The target was an IS200/IS605 family transposase from Bacteroidota.

Target sequence: MANTYTQILVQIVFAVRGRRAIISEEMRVPLEKYICGAISNKKSKPLAIYCNPDHCHILIGLHPSISISEMARDIKSNSSRWINENNWLNSRFSWQEGYGAFTYSRSQLNAVVKYILNQKEHHRRSTFREEYLELLKKFEVPFKREYLFDF

Starting minibinder sequence: MEEIFRRLVDYLARFERFMRRRARGNRRLERLLRRFARLFRRFLADYERQGGRSPSEEGEDLILSLQEVMVEFMEELRALQ

Here is the predicted structure of the unmutated complex.
């Protein structure tokens, strides 16, 4: 167990197209379970997940054979199809193009898990805009630390 | 907040220059560079319309798309090693 999720720890963040807050509580848990299954099918570990009404945070222990872009694409395409095929909504669902990807050291794991699992409380006080900008701030500030953007 | 976005713009500009150096002669990397450049120009236009303070919702969506291209570029570059 520990070996698989300690290889690469990545948080993937993506939003509903148009910032529509349409992921209901009734839909949330089934959607999260579906996404966790998709991650596991890619040999990876879903470490924490929360789907807010207008965006999702997913922390993944990524298997070395699976790229971040492969995982993000698979999650987004399969979950949007699942939402549409199961008639959760009266209109076509789609995710916004793109995603945020943030990598973490093993020592950061517990803090990131706690952050993700407390999303419902955070969402009451801040929008996706505010959360995403804070994530960018954290990753821009530690340009000195090794993440995807060090080149 | 305003300084963060200025630093982000500077970072993205440096990343574009990095992409230009590394993409030379590689068809797939050049495609990613062209996509990045189009998205970055749109982001800069939005940033300028917002007075250089913070992006609009469209600008934020462009940052998500830019980050996706950056991930793809770095993964493609790693695959060449």
């Amino acid at each position: 167990m520990a070996n698989t999720y300690t290889q690469i720890l990545v948080q993937i963040v993506f939003a509903v197209r148009g910032r529509r807050a349409i992921i209901s509580e009734e839909m949330r848990v089934p959607l999260e379970k579906y996404i966790c299954g998709a991650i596991s099918n890619k040999k990876s570990k879903p470490l924490a997940i929360y789907c807010n009404p207008d965006h999702c945070h997913i922390l993944i222990g990524l298997h070395p054979s699976i790229s971040i872009s492969e995982m993000a694409r698979d999650i987004k395409s399969n979950s949007s199809r699942w939402i549409n095929e199961n008639n959760w909504l009266n209109s076509r669902f789609s995710w916004q193009e793109g995603y945020g990807a943030f990598t973490y050291s093993r020592s950061q794991l517990n803090a990131v898990v706690k952050y993700i699992l407390n999303q419902k409380e955070h969402h009451r006080r801040s929008t996706f805009r505010e959360e995403y900008l804070e994530l960018l701030k954290k990753f821009e500030v530690p340009f000195k630390r090794e993440y995807l953007f060090d080149f | 907040m305003e300084e963060i976005f200025r630093r982000l713009v500077d970072y993205l500009a440096r990343f574009e220059r990095f992409m230009r150096r590394r993409a030379r002669g590689n068809r797939r990397l050049e495609r990613l560079l062209r996509r990045f450049a189009r998205l970055f120009r749109r982001f800069l236009a939005d940033y300028e319309r917002q007075g250089g303070r913070s992006p609009s919702e469209e600008g934020e969506d462009l940052i998500l798309s830019l980050q996706e291209v950056m991930v793809e570029f770095m993964e493609e570059l790693r695959a060449l090693q």

Every structure here, and every gain or loss in binding, came from computation and was not checked by experiment.

## Serine 54 to glutamate

We begin with the binder change p.Ser54Glu, for which predicted binding was stronger. Ser54, in a binder loop, had made a hydrogen bond to the target's Arg129. Glutamate made a salt bridge instead, and pairing opposite charges probably explained the gain. This mutant became the baseline.

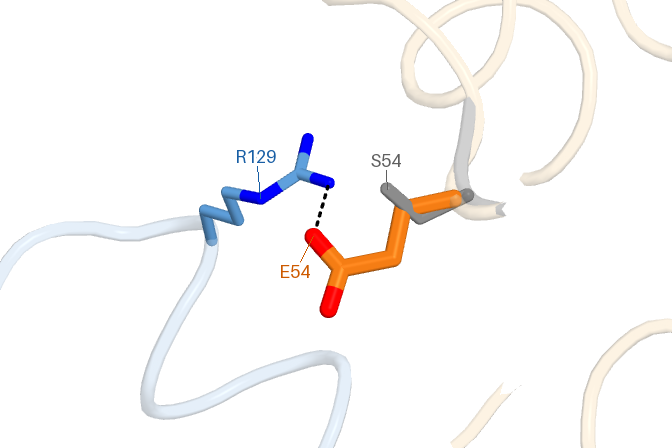
The binder change p.Ser54Glu beside target Arg129, with the old side chain in gray, the new one in orange and target residues in blue. Dashes in these pictures mark polar contacts in a single prediction; the text follows the consensus of the predictions, so the two can differ.

## Glutamate 72 to proline

The change p.Glu72Pro, in the binder's third helix, was predicted to be harmful. Glu72 had formed a salt bridge with target Arg73, whereas proline found no stable partner. The binder also shifted, and its Tyr11, Phe15 and Phe18 lost contact with target Phe151. Proline lacks a backbone NH, so it may have distorted the helix as well as removing the charge. The baseline stayed.

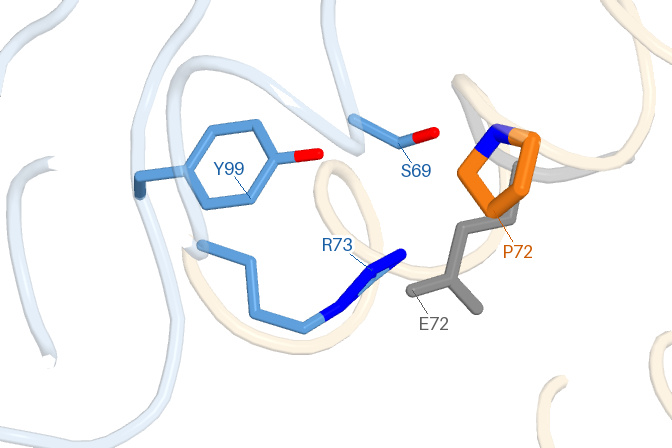
Binder p.Glu72Pro with target Ser69, Arg73 and Tyr99.

## Glutamate 68 to glycine

With p.Glu68Gly, in the same helix, predicted binding was much weaker. Although Glu68 sat near a like charge, target Glu97, it had rested against target Gly98 and Tyr99 and hydrogen-bonded to the Gly98 backbone. The discarded mutant could not be placed reliably on the target. Losing those contacts, and perhaps loosening the helix, apparently outweighed any relief from repulsion.

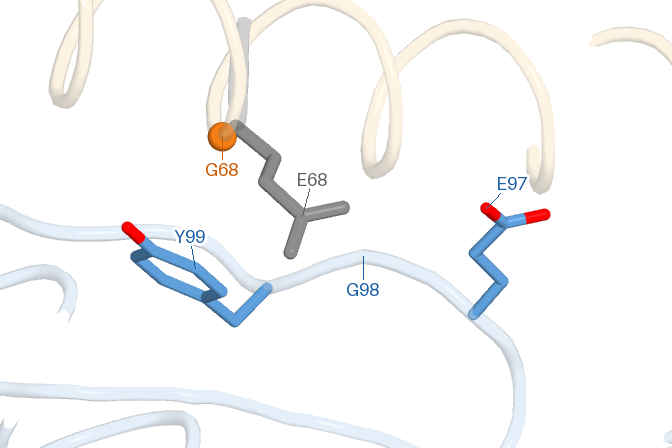
Binder p.Glu68Gly with target Glu97, Gly98 and Tyr99.

## Glutamate 75 to tyrosine

Further along that helix, p.Glu75Tyr was expected to reduce affinity sharply. Glu75 had touched target Ser67 and Ser69, making hydrogen bonds to the Ser69 side chain and the backbone of Ile68 and Ser69. Tyrosine gave no dependable model of the complex and was dropped. A bulky ring was probably a poor substitute for a carboxylate at this polar spot, where a target helix begins.

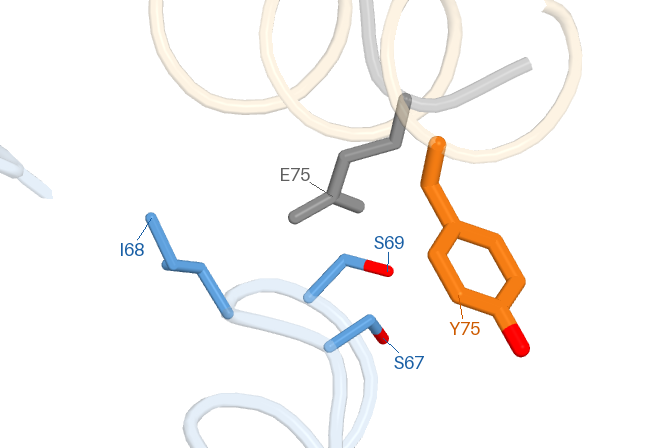
Binder p.Glu75Tyr with target Ser67, Ile68 and Ser69.

## Glutamine 67 to asparagine

Predicted binding was greatly reduced by p.Gln67Asn. From the third helix, Gln67 had lain against target Gly100 and hydrogen-bonded to target Tyr132 and the backbone of Ala101. The mutant's position on the target was uncertain, and we kept glutamine. Asparagine has the same amide on a chain one carbon shorter, which suggested that reach mattered here.

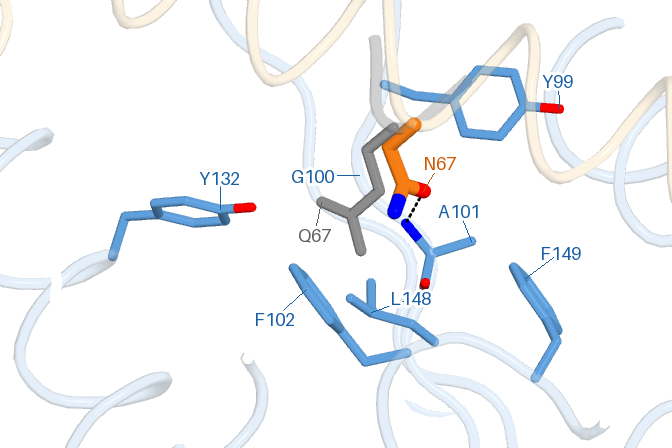
Binder p.Gln67Asn with nearby target residues, including Gly100, Ala101 and Tyr132.

## Glutamate 75 to leucine

The mutant p.Glu75Leu had far weaker predicted binding than the baseline. Leucine's side chain could make none of glutamate's hydrogen bonds to target Ile68 and Ser69, and no trustworthy binding arrangement emerged. Since leucine is smaller than tyrosine, ring bulk alone seemed unlikely to explain both results. Glutamate stayed.

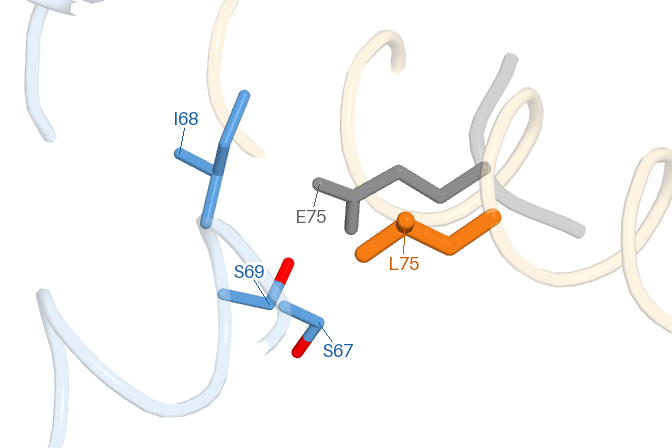
Binder p.Glu75Leu with target Ser67, Ile68 and Ser69.

## Glutamate 68 to leucine

Next came p.Glu68Leu, which was predicted to be very harmful. Leucine favors helices and removed the charge near target Glu97, yet the complex could not be modelled with confidence. Hydrophobic bulk apparently could not replace glutamate's fit against target Gly98 and Tyr99 or its hydrogen bond to the Gly98 backbone. We set this mutant aside.

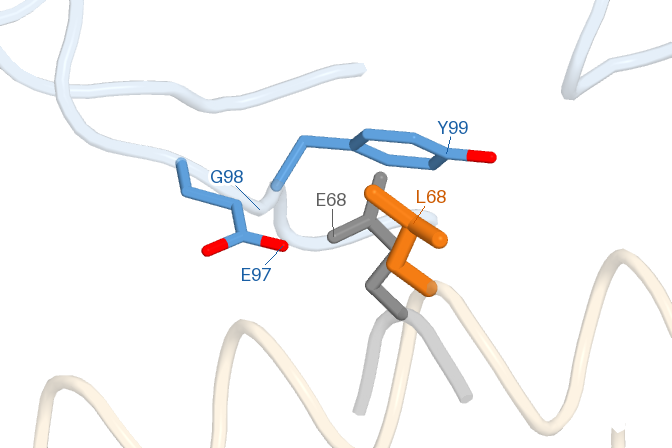
Binder p.Glu68Leu with target Glu97, Gly98 and Tyr99.

## Glutamate 75 to phenylalanine

For p.Glu75Phe, predicted binding fell steeply. Glutamate's hydrogen bonds to target Ile68 and Ser69 were beyond a phenyl ring, and the binder again had no reliable placement. Tyrosine, leucine and phenylalanine all lacked the carboxylate, which pointed to that group as the important feature. The baseline held.

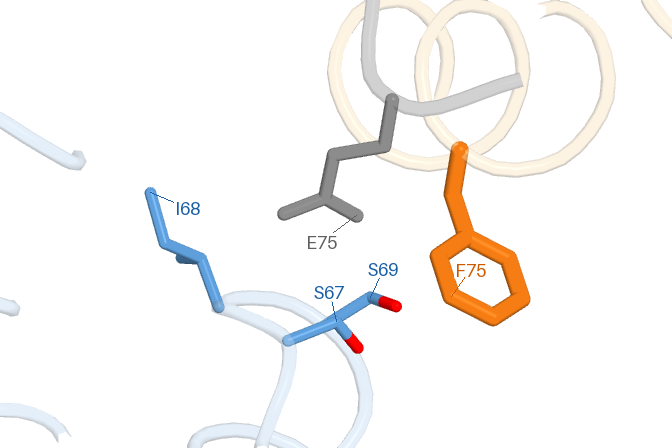
Binder p.Glu75Phe with target Ser67, Ile68 and Ser69.

## Glutamate 68 to alanine

The change p.Glu68Ala was expected to reduce affinity. The binder sat differently on the target, with Ala68 only grazing target Val29, where glutamate had met Gly98 and Tyr99. The loss was smaller than with glycine or leucine, for reasons the contacts did not reveal. All three results suggested that Glu68 helped locate the binder, and it was retained.

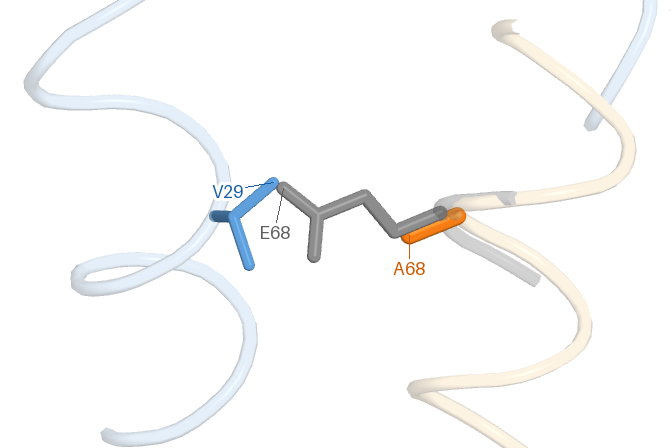
Binder p.Glu68Ala with target Val29, the old binder laid onto the new pose.

## Leucine 64 to alanine

Predicted binding was far weaker with p.Leu64Ala. Leu64, on the third helix, had nestled among target Gly98, Tyr99, Phe128 and Tyr132. The mutant yielded no convincing complex and was not kept. Alanine's methyl group was probably too small to fill this largely aromatic site.

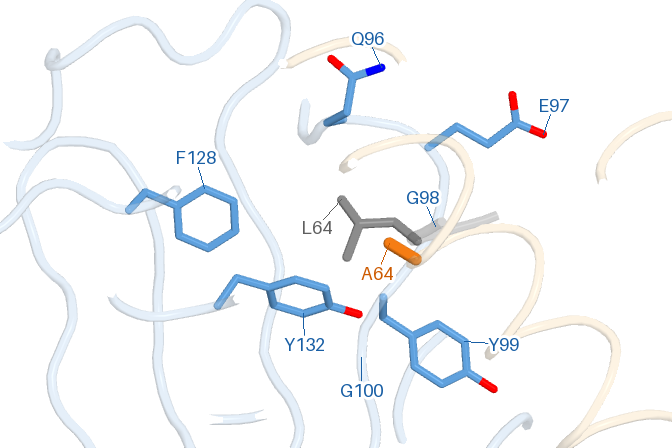
Binder p.Leu64Ala with nearby target residues, including Gly98, Tyr99, Phe128 and Tyr132.

## Glutamate 75 to aspartate

With p.Glu75Asp, predicted binding was improved. Aspartate gave up the hydrogen bond to the backbone of target Ile68, but kept those to the side chain and backbone of Ser69 and added one to Ser67. Unlike the other replacements here, it preserved the carboxylate, and its shorter chain seemed to suit the serines better. This became the baseline.

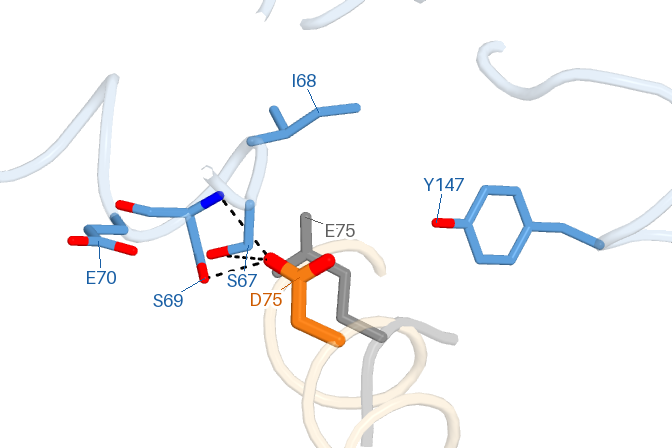
Binder p.Glu75Asp with nearby target residues, including Ser67, Ile68 and Ser69.

## Proline 55 to glutamine

Back in the binder's loop, p.Pro55Gln was predicted to be harmful. Glutamine kept the backbone hydrogen bond to target Arg129 but lost proline's contact with Leu133. The neighboring binder residue, Glu54, also lost a salt bridge it had made to target Lys137 in this baseline. Proline may have supplied both a nonpolar surface and a stiffer loop, and it stayed.

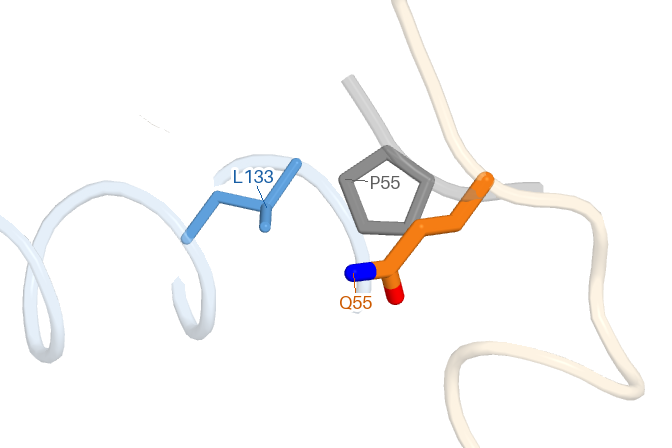
Binder p.Pro55Gln with target Leu133.

## Leucine 64 to alanine, with aspartate 75

On the baseline carrying Asp75, p.Leu64Ala was expected to reduce affinity severely. Here Leu64 had contacted target Gly98, Tyr99, Phe128 and Tyr132, and its backbone had hydrogen-bonded to that of Tyr99. Once more, alanine left the binder's placement in doubt. The gain at position 75 apparently could not offset an unfilled hydrophobic site, so leucine remained.

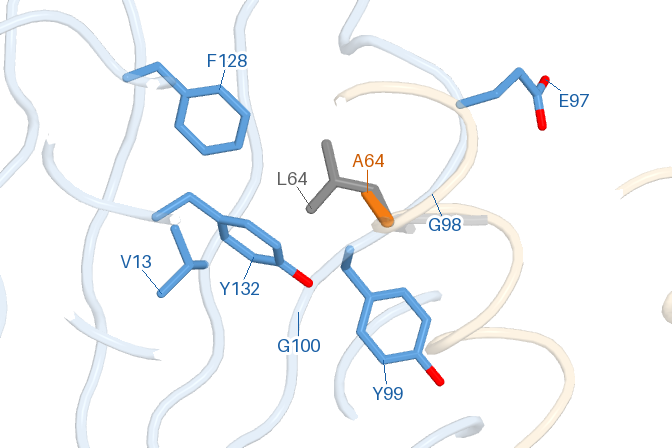
Binder p.Leu64Ala with nearby target residues, including Tyr99, Phe128 and Tyr132.

## Glutamate 57 to isoleucine

The change p.Glu57Ile, early in the third helix, was predicted to be helpful. Glu57 had formed a salt bridge with target Arg19, while isoleucine only brushed Arg19 and Arg129. Elsewhere, binder Glu60 gained contact with target Phe128. The benefit may have been indirect, as these contacts did not clearly explain it. Ile57 was carried forward.

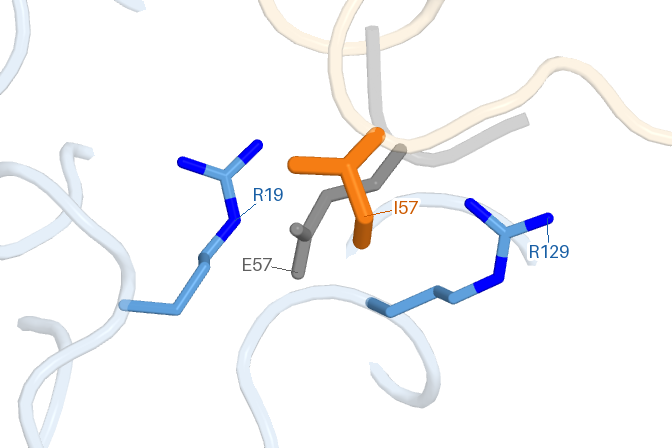
Binder p.Glu57Ile with target Arg19 and Arg129.

## Valine 71 to phenylalanine

Predicted binding was stronger with p.Val71Phe. From the third helix, valine had touched target Ile68, Ser69, Tyr99 and Phe143. Phenylalanine let go of Ser69, kept the others and reached target Ala101, Pro142 and Tyr147, probably filling a hydrophobic hollow more completely.

Elsewhere, binder Tyr11 replaced Arg7 against target Glu140, while binder Leu12 and Glu54 gained contact with target Phe139 and Leu133, respectively. This mutant became the baseline.

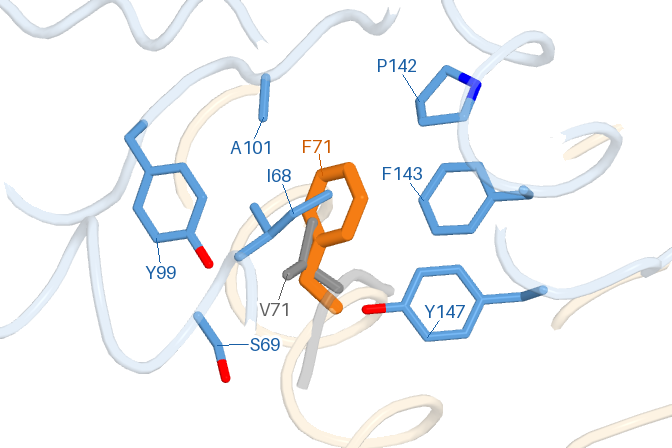
Binder p.Val71Phe with target Ile68, Ser69, Tyr99, Ala101, Pro142, Phe143 and Tyr147.

## Glutamate 60 to tryptophan

For p.Glu60Trp, also in the third helix, predicted binding was greatly reduced. Tryptophan kept contact with target Phe128 and Tyr132 and reached Val13 and Ala15, but lost glutamate's salt bridges to Arg19 and Arg129. Binder Glu54 and Pro55 came away from target Leu133, and Pro55 lost its backbone hydrogen bond to Arg129.

Binder Met1 and Ile4 did gain contact with target Leu133 and Leu136, respectively. Still, the added nonpolar contact seemed a poor trade for the charge pairing and the loop's grip, and we kept Glu60.

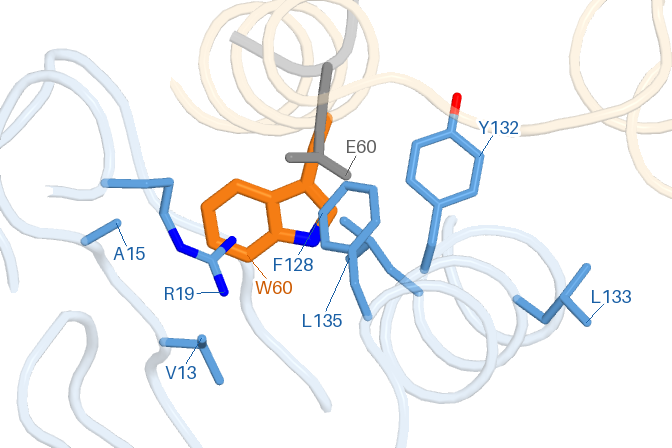
Binder p.Glu60Trp with nearby target residues, including Val13, Ala15, Arg19, Phe128 and Tyr132.

## Arginine 78 to methionine

Near the end of the third helix, p.Arg78Met left predicted binding essentially unchanged. Methionine lost arginine's hydrogen bond to the backbone of target Glu146 but still lay against Tyr147. That suggested the hydrogen bond added little, and that either long side chain could cover the ring. The baseline kept arginine.

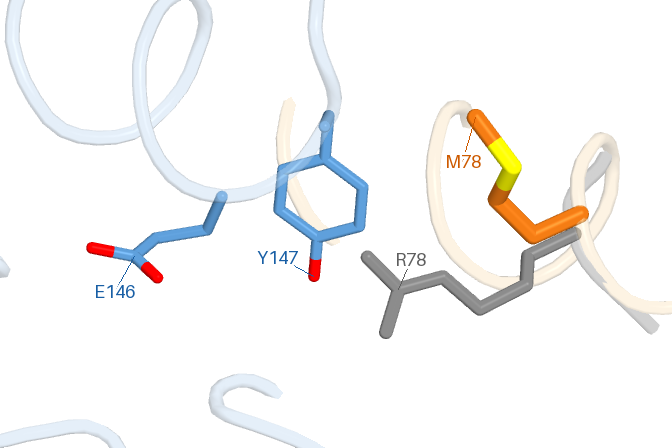
Binder p.Arg78Met with target Glu146 and Tyr147.

## Glutamate 54 to tyrosine

The loop mutant p.Glu54Tyr had weaker predicted binding. Tyrosine still touched target Leu133 but lost the salt bridge to Arg129. Binder Pro55 also lost contact with Leu133, while binder Ile4 gained contact with target Leu136. Glutamate had now outperformed both serine and tyrosine, consistent with a preference for negative charge here, and it stayed.

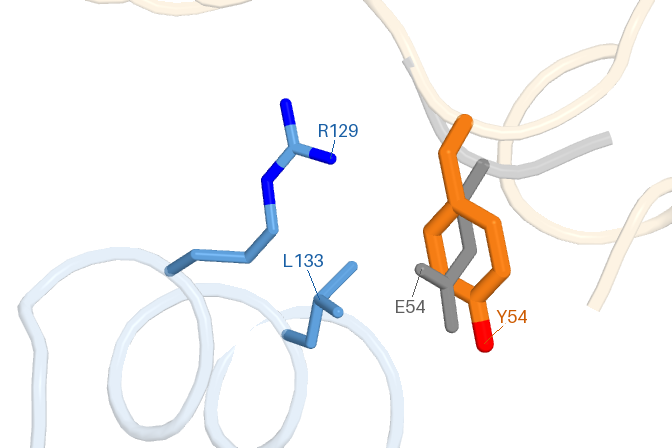
Binder p.Glu54Tyr with target Arg129 and Leu133.

## What the predictions favored

The best design combined p.Ser54Glu, p.Glu57Ile, p.Val71Phe and p.Glu75Asp. Its predicted binding was much stronger than the starting binder's, and its interface was modelled with confidence.

Best binder sequence: MEEIFRRLVDYLARFERFMRRRARGNRRLERLLRRFARLFRRFLADYERQGGREPSIEGEDLILSLQEVMFEFMDELRALQ

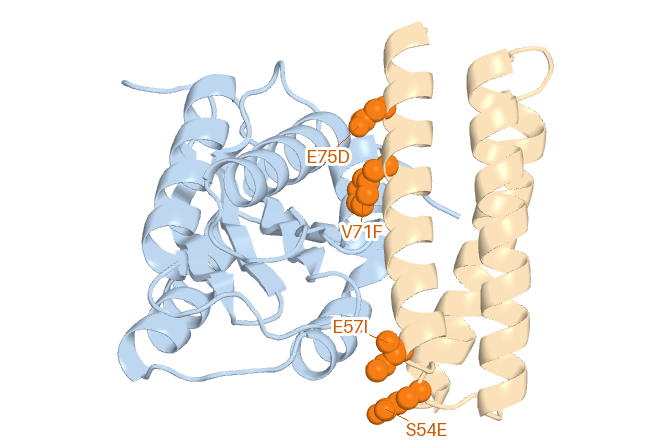
The whole final complex, with the target in pale blue, the binder in pale orange and side chains that differ from the start as orange spheres.

The binder's third helix and the loop before it carried most of the interface, while its first helix added contacts, largely untested, around target Phe139, Phe149 and Phe151. The predictions favored substantial hydrophobic side chains at two binder positions: leucine at 64, against target Tyr99, Phe128 and Tyr132, and phenylalanine at 71, among target Ile68, Tyr99, Phe143 and Tyr147. In the loop, they favored proline at 55, against target Leu133.

At the polar sites, they favored carboxylates: binder Glu54 facing target Arg129, Glu60 facing Arg19 and Arg129, and the short Asp75 facing Ser67 and Ser69. They also favored keeping the reach of binder Gln67 toward target Tyr132, and keeping binder Glu68 against target Gly98 and Tyr99 despite the nearby like charge. Not every polar contact was needed, since binder position 57 did better as isoleucine and position 78 tolerated methionine.

The changes to avoid, by these predictions, were shrinking binder Leu64, Gln67 or Glu68, putting proline into the helix at 72, and trading the carboxylates at 54, 60, 68 or 75 for hydrophobic or aromatic bulk.